# Side-chain replacements in a minibinder against a STAS/SEC14 domain-containing protein

Target, a STAS/SEC14 domain-containing protein from Myxococcota: MTRHSGGPDPNQQVCFALVEAVDTSQRPLVRITLEPTPTLESFDQIFAEVELELARRESICVLADAEQTTRIDLAHVKRFAEFGETNHKMLEAYVRALAFVVPSAMVRGALKVAFQLKPPPHPFSVCKTRDEAEAYLQPFISILA

Starting binder, 84 residues: MRERLRELARRLLEEADDVPPEFLEEIFEVIEEIYTDPEDIAFLYEEGFEYLANPDSSPEAQRERFVAFARKILRKLEEEEEEQ

The site centres on a target helix that presents Ala105, Met106, Val107, Gly109, Ala110 and Val113, along with the polar Arg108, Lys112 and Gln116. Ser104 lies just before this helix, and Leu74 and Lys128 are nearby. The binder meets this surface with its second and third helices. All structures and binding outcomes here are computed by a prediction model, not measured.

## 1. Positions 28, 32 and 52

The first candidate changes binder Phe28 to Glu, Glu32 to Arg and Leu52 to Asn. Phe28 rests against target Ala105 and Met106, Glu32 forms salt bridges with target Arg108 and Lys112, and Leu52 touches Met106.

According to the prediction, the binder becomes far worse at holding the target, and the starting design stays. No reliable complex emerges. Lost hydrophobic contact and charge repulsion at Arg32 are both plausible causes, but cannot be separated here.

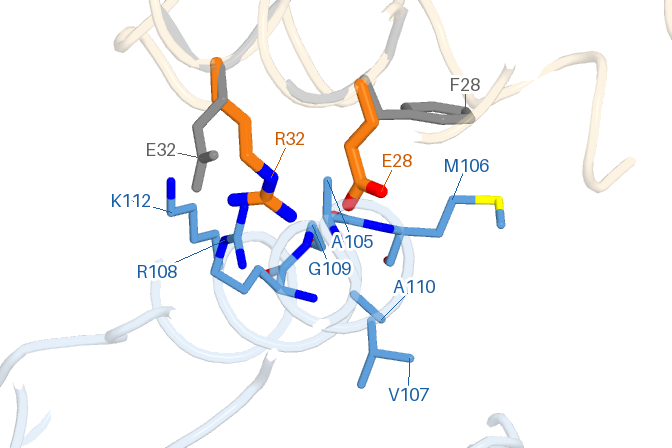
Glu32 to Arg and Phe28 to Glu, laid onto the earlier pose near target Ala105, Met106, Arg108 and Lys112, with old side chains gray, new ones orange and target residues blue. These views use one predicted model apiece and draw its polar contacts as dashes; the text counts only contacts that most of the models share.

## 2. Positions 42, 45 and 49

The binder replacements are Ala42 to Glu, Tyr45 to Leu and Phe49 to Tyr. Ala42 grazes target Val113, Tyr45 covers Gly109, and Phe49 lies against Ala110 and Val113.

The combination seems not to matter for predicted binding and is not kept. Glu42 hydrogen-bonds to target Gln116, and Leu45 still covers Gly109. Tyr49 retains the old contacts and hydrogen-bonds to the backbone of Gly109 and Ala110. The new bonds may merely repay the cost of taking polar groups out of water.

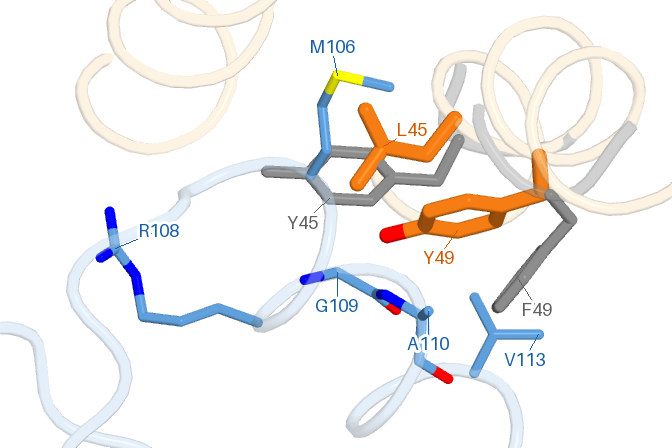
Phe49 to Tyr and Tyr45 to Leu beside target Gly109, Ala110 and Val113, with the old binder laid onto the new pose.

## 3. Position 49

This candidate changes binder Phe49 to Val, replacing the ring that meets target Ala110 and Val113.

The computed call is that binding is up, and this becomes the best design so far. Val49 keeps the Ala110 contact but loses Val113. Elsewhere, the backbone of binder Pro38 hydrogen-bonds to target Gln116, and binder Leu52 reaches target Val107. A smaller side chain probably lets the helices settle together more snugly.

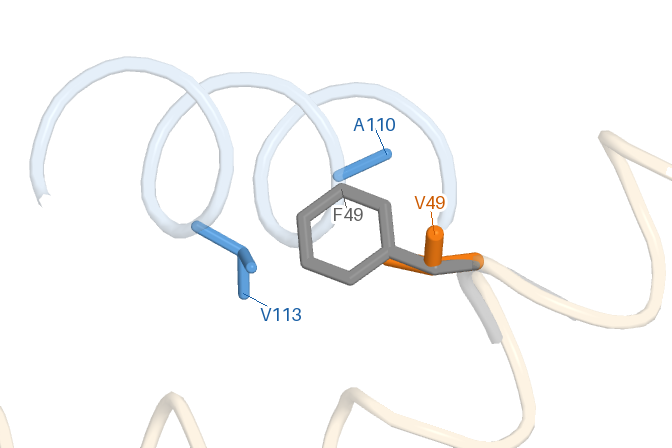
Phe49 to Val beside target Ala110 and Val113, with the old binder laid onto the new pose.

## 4. Positions 29, 32 and 48

Here the binder changes are Glu29 to Leu, Glu32 to Asp and Gly48 to Ala. Glu29 touches target Ala105 and pairs with Lys128, Glu32 pairs with Arg108 and Lys112, and Gly48 only skims Met106.

The modelled binder is no better or worse at holding the target, so none is kept. Leu29 still touches Ala105 but cannot pair with Lys128, while Asp32 preserves the salt bridges. Ala48 meets Met106, and binder Glu25 shifts its packing from Met106 to Ala105. Gains and losses may cancel.

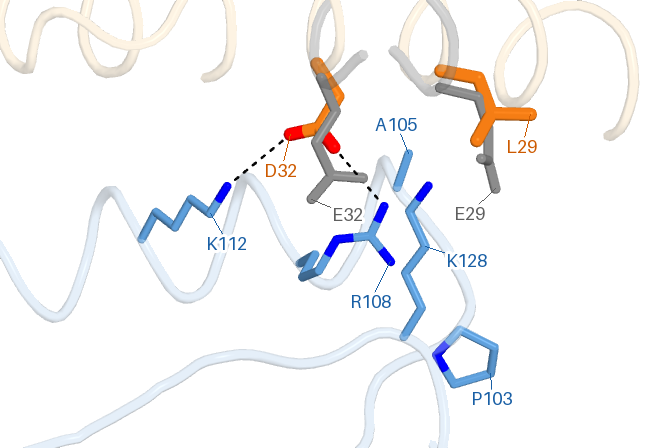
Glu32 to Asp and Glu29 to Leu near target Ala105, Arg108, Lys112 and Lys128.

## 5. Position 41

The replacement is binder Ile41 to Met. The isoleucine makes only slight contact with target Lys112 and Val113.

The change appears to have little bearing on predicted binding, and Ile41 stays. Met41 lies against Lys112, but the binder loses the Pro38 bond to Gln116 and the packing of Glu25 against Met106, which may offset the added contact.

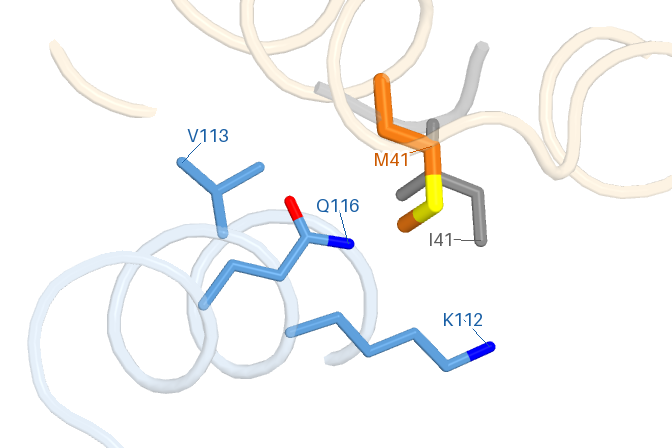
Ile41 to Met near target Lys112, Val113 and Gln116.

## 6. Position 42

Binder Ala42, which brushes target Val113 and Gln116, is changed to Gly.

Predicted binding is flat, and the alanine is retained. Gly42 makes the same marginal contacts, suggesting that the methyl group contributes little at this edge of the interface.

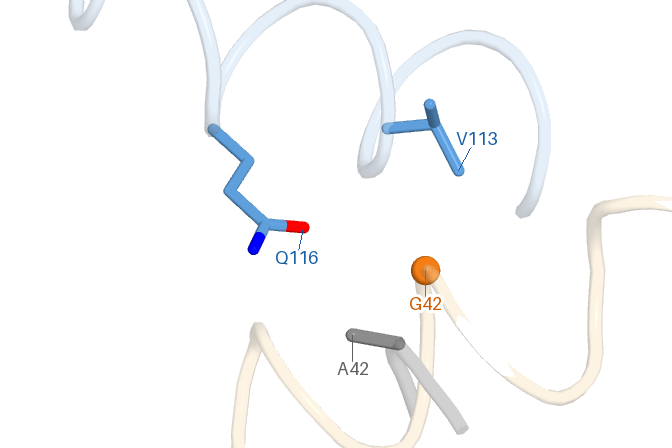
Ala42 to Gly near target Val113 and Gln116.

## 7. Position 28

This candidate changes binder Phe28 to Leu. The phenylalanine sits against target Ala105 and Met106.

By the prediction, the binder holds the target far less well, and the replacement is dropped. The model finds no dependable placement for it. Since leucine is also hydrophobic, the size or flat shape of the ring probably matters, whether for covering Met106 or for supporting the binder's own fold.

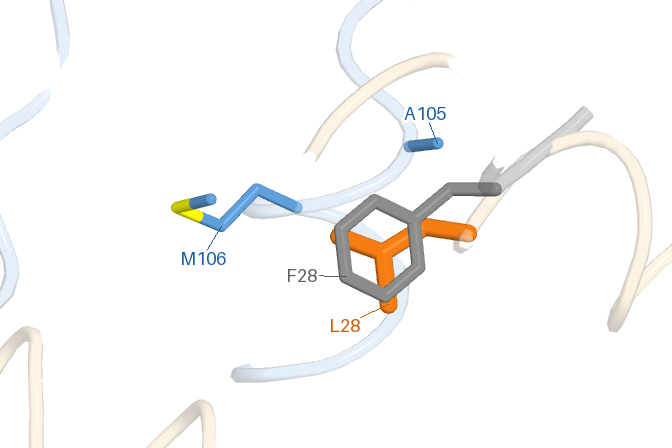
Phe28 to Leu beside target Ala105 and Met106.

## 8. Positions 18, 52 and 74

The binder replacements are Asp18 to Asn, Leu52 to Gln and Leu74 to Arg. Leu52 contacts target Met106 and Val107, while the other two have no consistent target contact.

The set seems to hurt predicted binding and is discarded. Gln52 keeps Met106 but loses Val107, and binder Glu25 no longer rests against Met106. Asn18 and Arg74 make no lasting contact. The polar amide at position 52 is the likeliest cause, although this candidate does not isolate it.

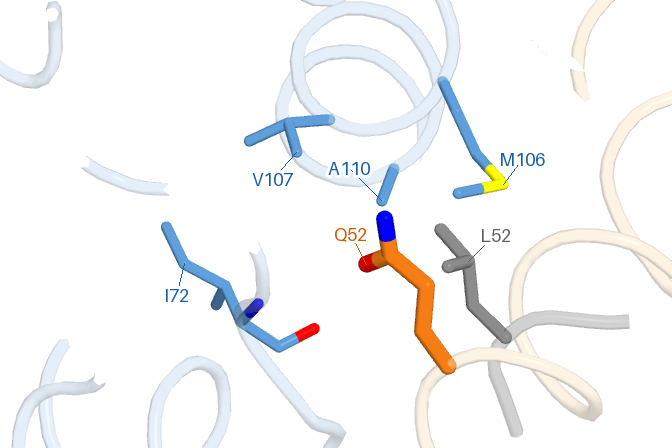
Leu52 to Gln near target Met106, Val107 and Ala110.

## 9. Position 48

Binder Gly48 to Ala is now tested alone. The glycine lies at the fringe of target Met106.

In the model, binding is up, and Ala48 joins Val49 in the best design so far. Its methyl group meets Met106, probably filling a small gap, and alanine also favors a helix more than glycine does. The accompanying replacements in candidate 4 may have masked this benefit.

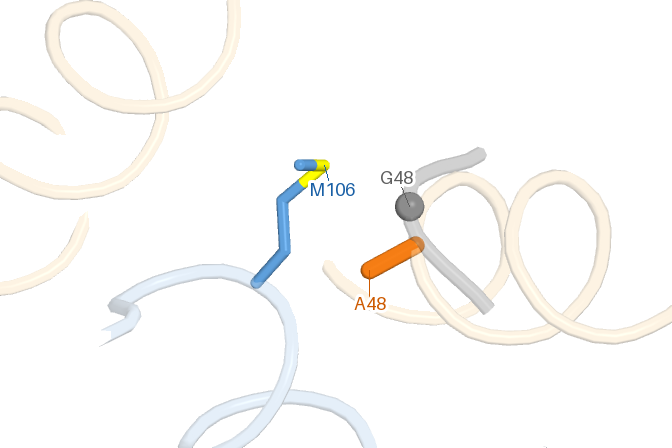
Gly48 to Ala beside target Met106.

## 10. Positions 21, 25 and 52

This candidate changes binder Pro21 to Arg, Glu25 to Lys and Leu52 to Glu. Pro21 has no regular target contact, and Leu52 touches target Val107. Glu25 lies against target Ser104 and Met106, hydrogen-bonding to Ser104 and to the backbone of Ala105 and Met106.

The binder is predicted to be far worse at holding the target, and nothing is carried forward. No credible bound arrangement is found. Lysine cannot accept hydrogen bonds as Glu25 does, and Glu52 would put a charge against a nonpolar patch. Either could account for the loss.

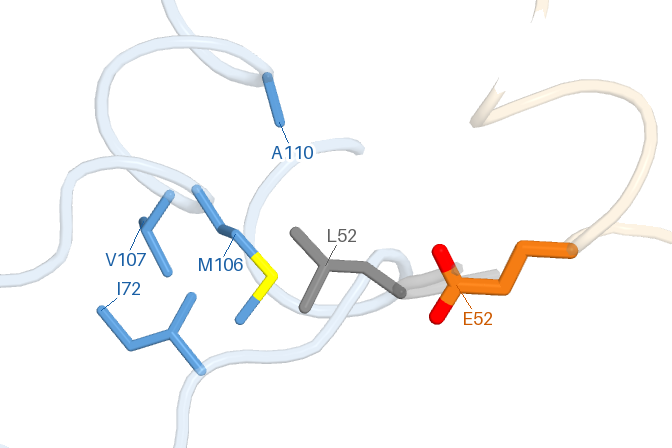
Leu52 to Glu, laid onto the earlier pose near target Met106, Val107 and Ala110.

## 11. Positions 45, 46 and 53

The binder changes are Tyr45 to Phe, Glu46 to Gln and Ala53 to Ser. Tyr45 covers target Gly109, Glu46 has no persistent contact, and Ala53 grazes target Leu74.

Together they seem to help predicted binding, and all three enter the best design so far. Phe45 still covers Gly109, Gln46 brushes Val113, and Ser53 still grazes Leu74. Binder Glu29 loses its salt bridge to target Lys128. These contacts do not explain the gain, and no single replacement can be credited.

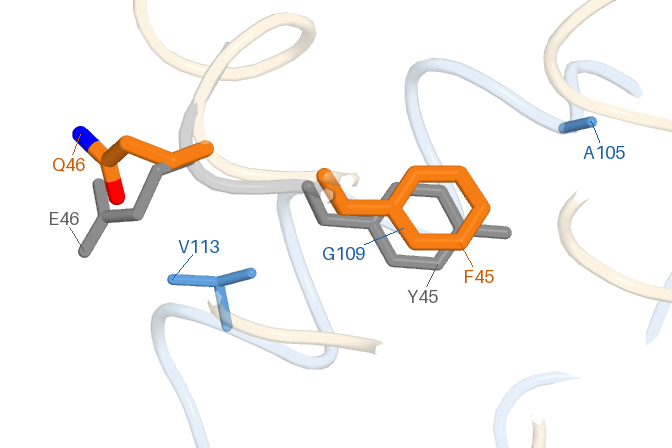
Tyr45 to Phe and Glu46 to Gln near target Ala105, Gly109 and Val113.

## 12. Positions 46, 52 and 53

The binder replacements are Gln46 to Val, Leu52 to Gln and Ser53 to Ala. Leu52 lies against target Met106 and Val107, while Gln46 and Ser53 lightly touch target Val113 and Leu74, respectively.

Computed binding is down, and the candidate is set aside. Val46 remains marginal, and Ala53 meets Leu74 more fully. Gln52 gains a backbone hydrogen bond to target Arg71 but gives up Met106 and Val107, again pointing to lost hydrophobic contact.

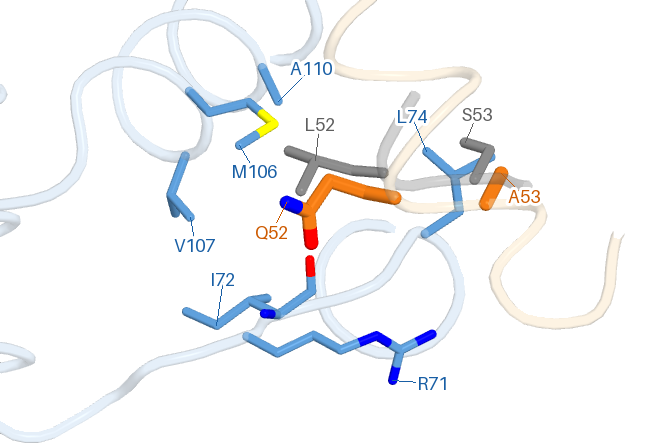
Leu52 to Gln and Ser53 to Ala near target Arg71, Leu74, Met106 and Val107.

## 13. Position 52

Binder Leu52 to Gln is tested alone, replacing the side chain that contacts target Met106 and Val107.

According to the prediction, the binder holds the target less well, so Leu52 stays. Gln52 touches Met106, hydrogen-bonds to its backbone and makes a backbone bond to target Arg71. Binder Ser53 also bonds to the backbone of target Leu74. However, the Val107 contact is lost, as is the bond from binder Glu25 to the Met106 backbone. The added polar bonds apparently cannot replace leucine's nonpolar fit.

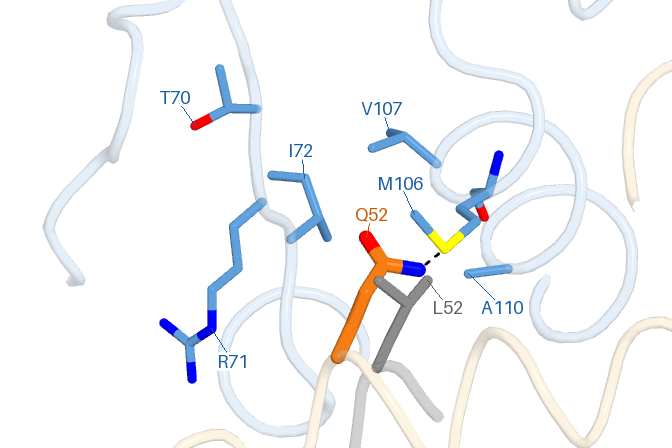
Leu52 to Gln near target Arg71, Met106 and Val107.

## 14. Position 45

This candidate changes binder Phe45 to Leu. The ring lies over target Gly109.

The replacement appears to hurt predicted binding and is not adopted. Leu45 still touches Gly109, and binder Glu25, Phe28 and Ile41 gain contacts with target Ala105, Gly109 and Lys112, respectively. Lost are the Ala48 contact with Met106, the Glu25 bond to its backbone and the Pro38 bond to Gln116. A ring may better cover the flat surface that glycine leaves. Leu45 was tolerated in candidate 2, but with different neighbours, including Tyr49.

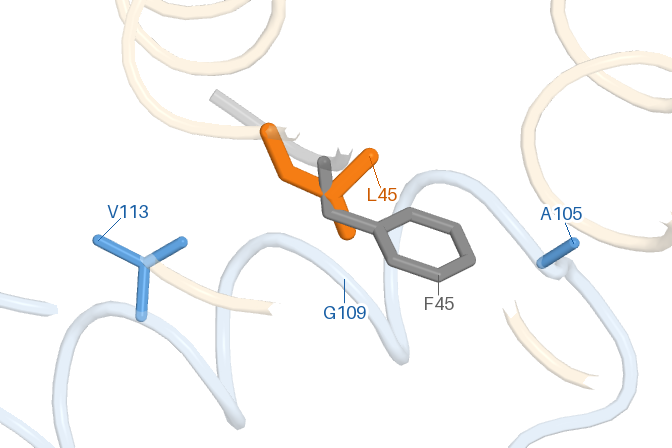
Phe45 to Leu near target Ala105, Gly109 and Val113.

## 15. Position 25

The replacement is binder Glu25 to Arg. The glutamate hydrogen-bonds to target Ser104 and to the backbone of Ala105 and Met106.

Predicted binding falls steeply, and Glu25 is retained. The model cannot place this binder with any confidence. The first turn of a helix exposes backbone NH groups and carries a partial positive charge. Glutamate probably caps that turn, which neither arginine nor the lysine of candidate 10 can do.

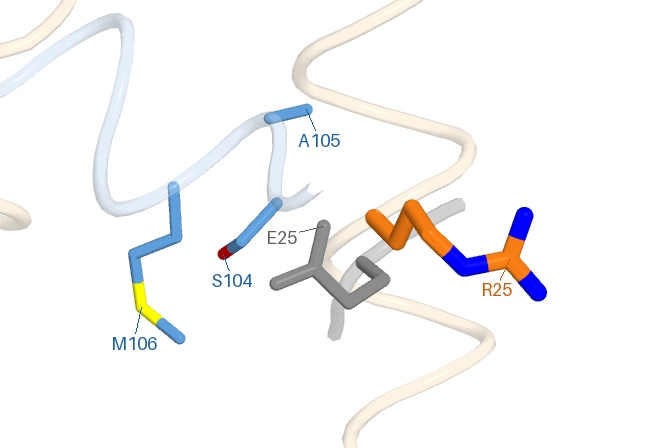
Glu25 to Arg beside target Ser104, Ala105 and Met106.

## 16. Position 53

Binder Ser53, in slight contact with target Leu74, is changed to Ala.

The modelled binder holds the target about as well as before, and Ser53 stays. Ala53 sits more fully against Leu74 without evident benefit. This suggests that the gain in candidate 11 owes more to position 45, position 46 or both.

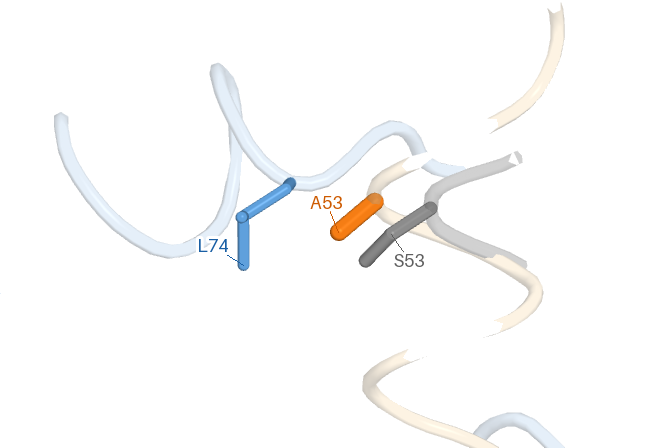
Ser53 to Ala beside target Leu74.

## What the predictions favor

The best design overall is candidate 11: MRERLRELARRLLEEADDVPPEFLEEIFEVIEEIYTDPEDIAFLFQEAVEYLSNPDSSPEAQRERFVAFARKILRKLEEEEEEQ

It carries Tyr45 to Phe, Glu46 to Gln, Gly48 to Ala, Phe49 to Val and Ala53 to Ser. It is predicted to bind far better than the starting design, and its interface is modelled with confidence.

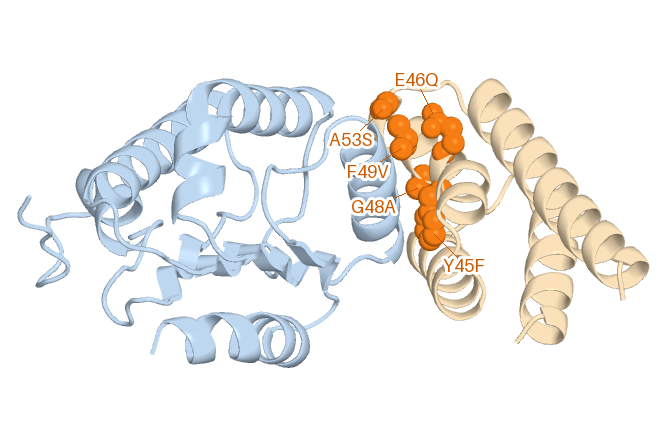
The whole final complex, with the target pale blue, the binder pale orange and side chains that differ from the start as orange spheres.

The predictions favor a close-fitting nonpolar surface around target Met106, formed by binder Leu24, Phe28, Ala48, Tyr51 and Leu52, with Leu52 also reaching Val107. Size matters by position: phenylalanine is preferred to leucine at 28 and 45, valine to phenylalanine at 49, and alanine to glycine at 48.

Acidic side chains supply the polar anchors. Binder Glu25 caps the target helix beside Ser104, and Glu32 pairs with target Arg108 and Lys112, as aspartate also can. Positions 41, 42 and 53 appear tolerant of the modest changes tried.

The predictions argue against a positive charge at 25, a polar side chain at 52, and probably charge reversal at 32, which was tested only in combination. They also discourage trading well-fitted hydrophobic contact for extra hydrogen bonds.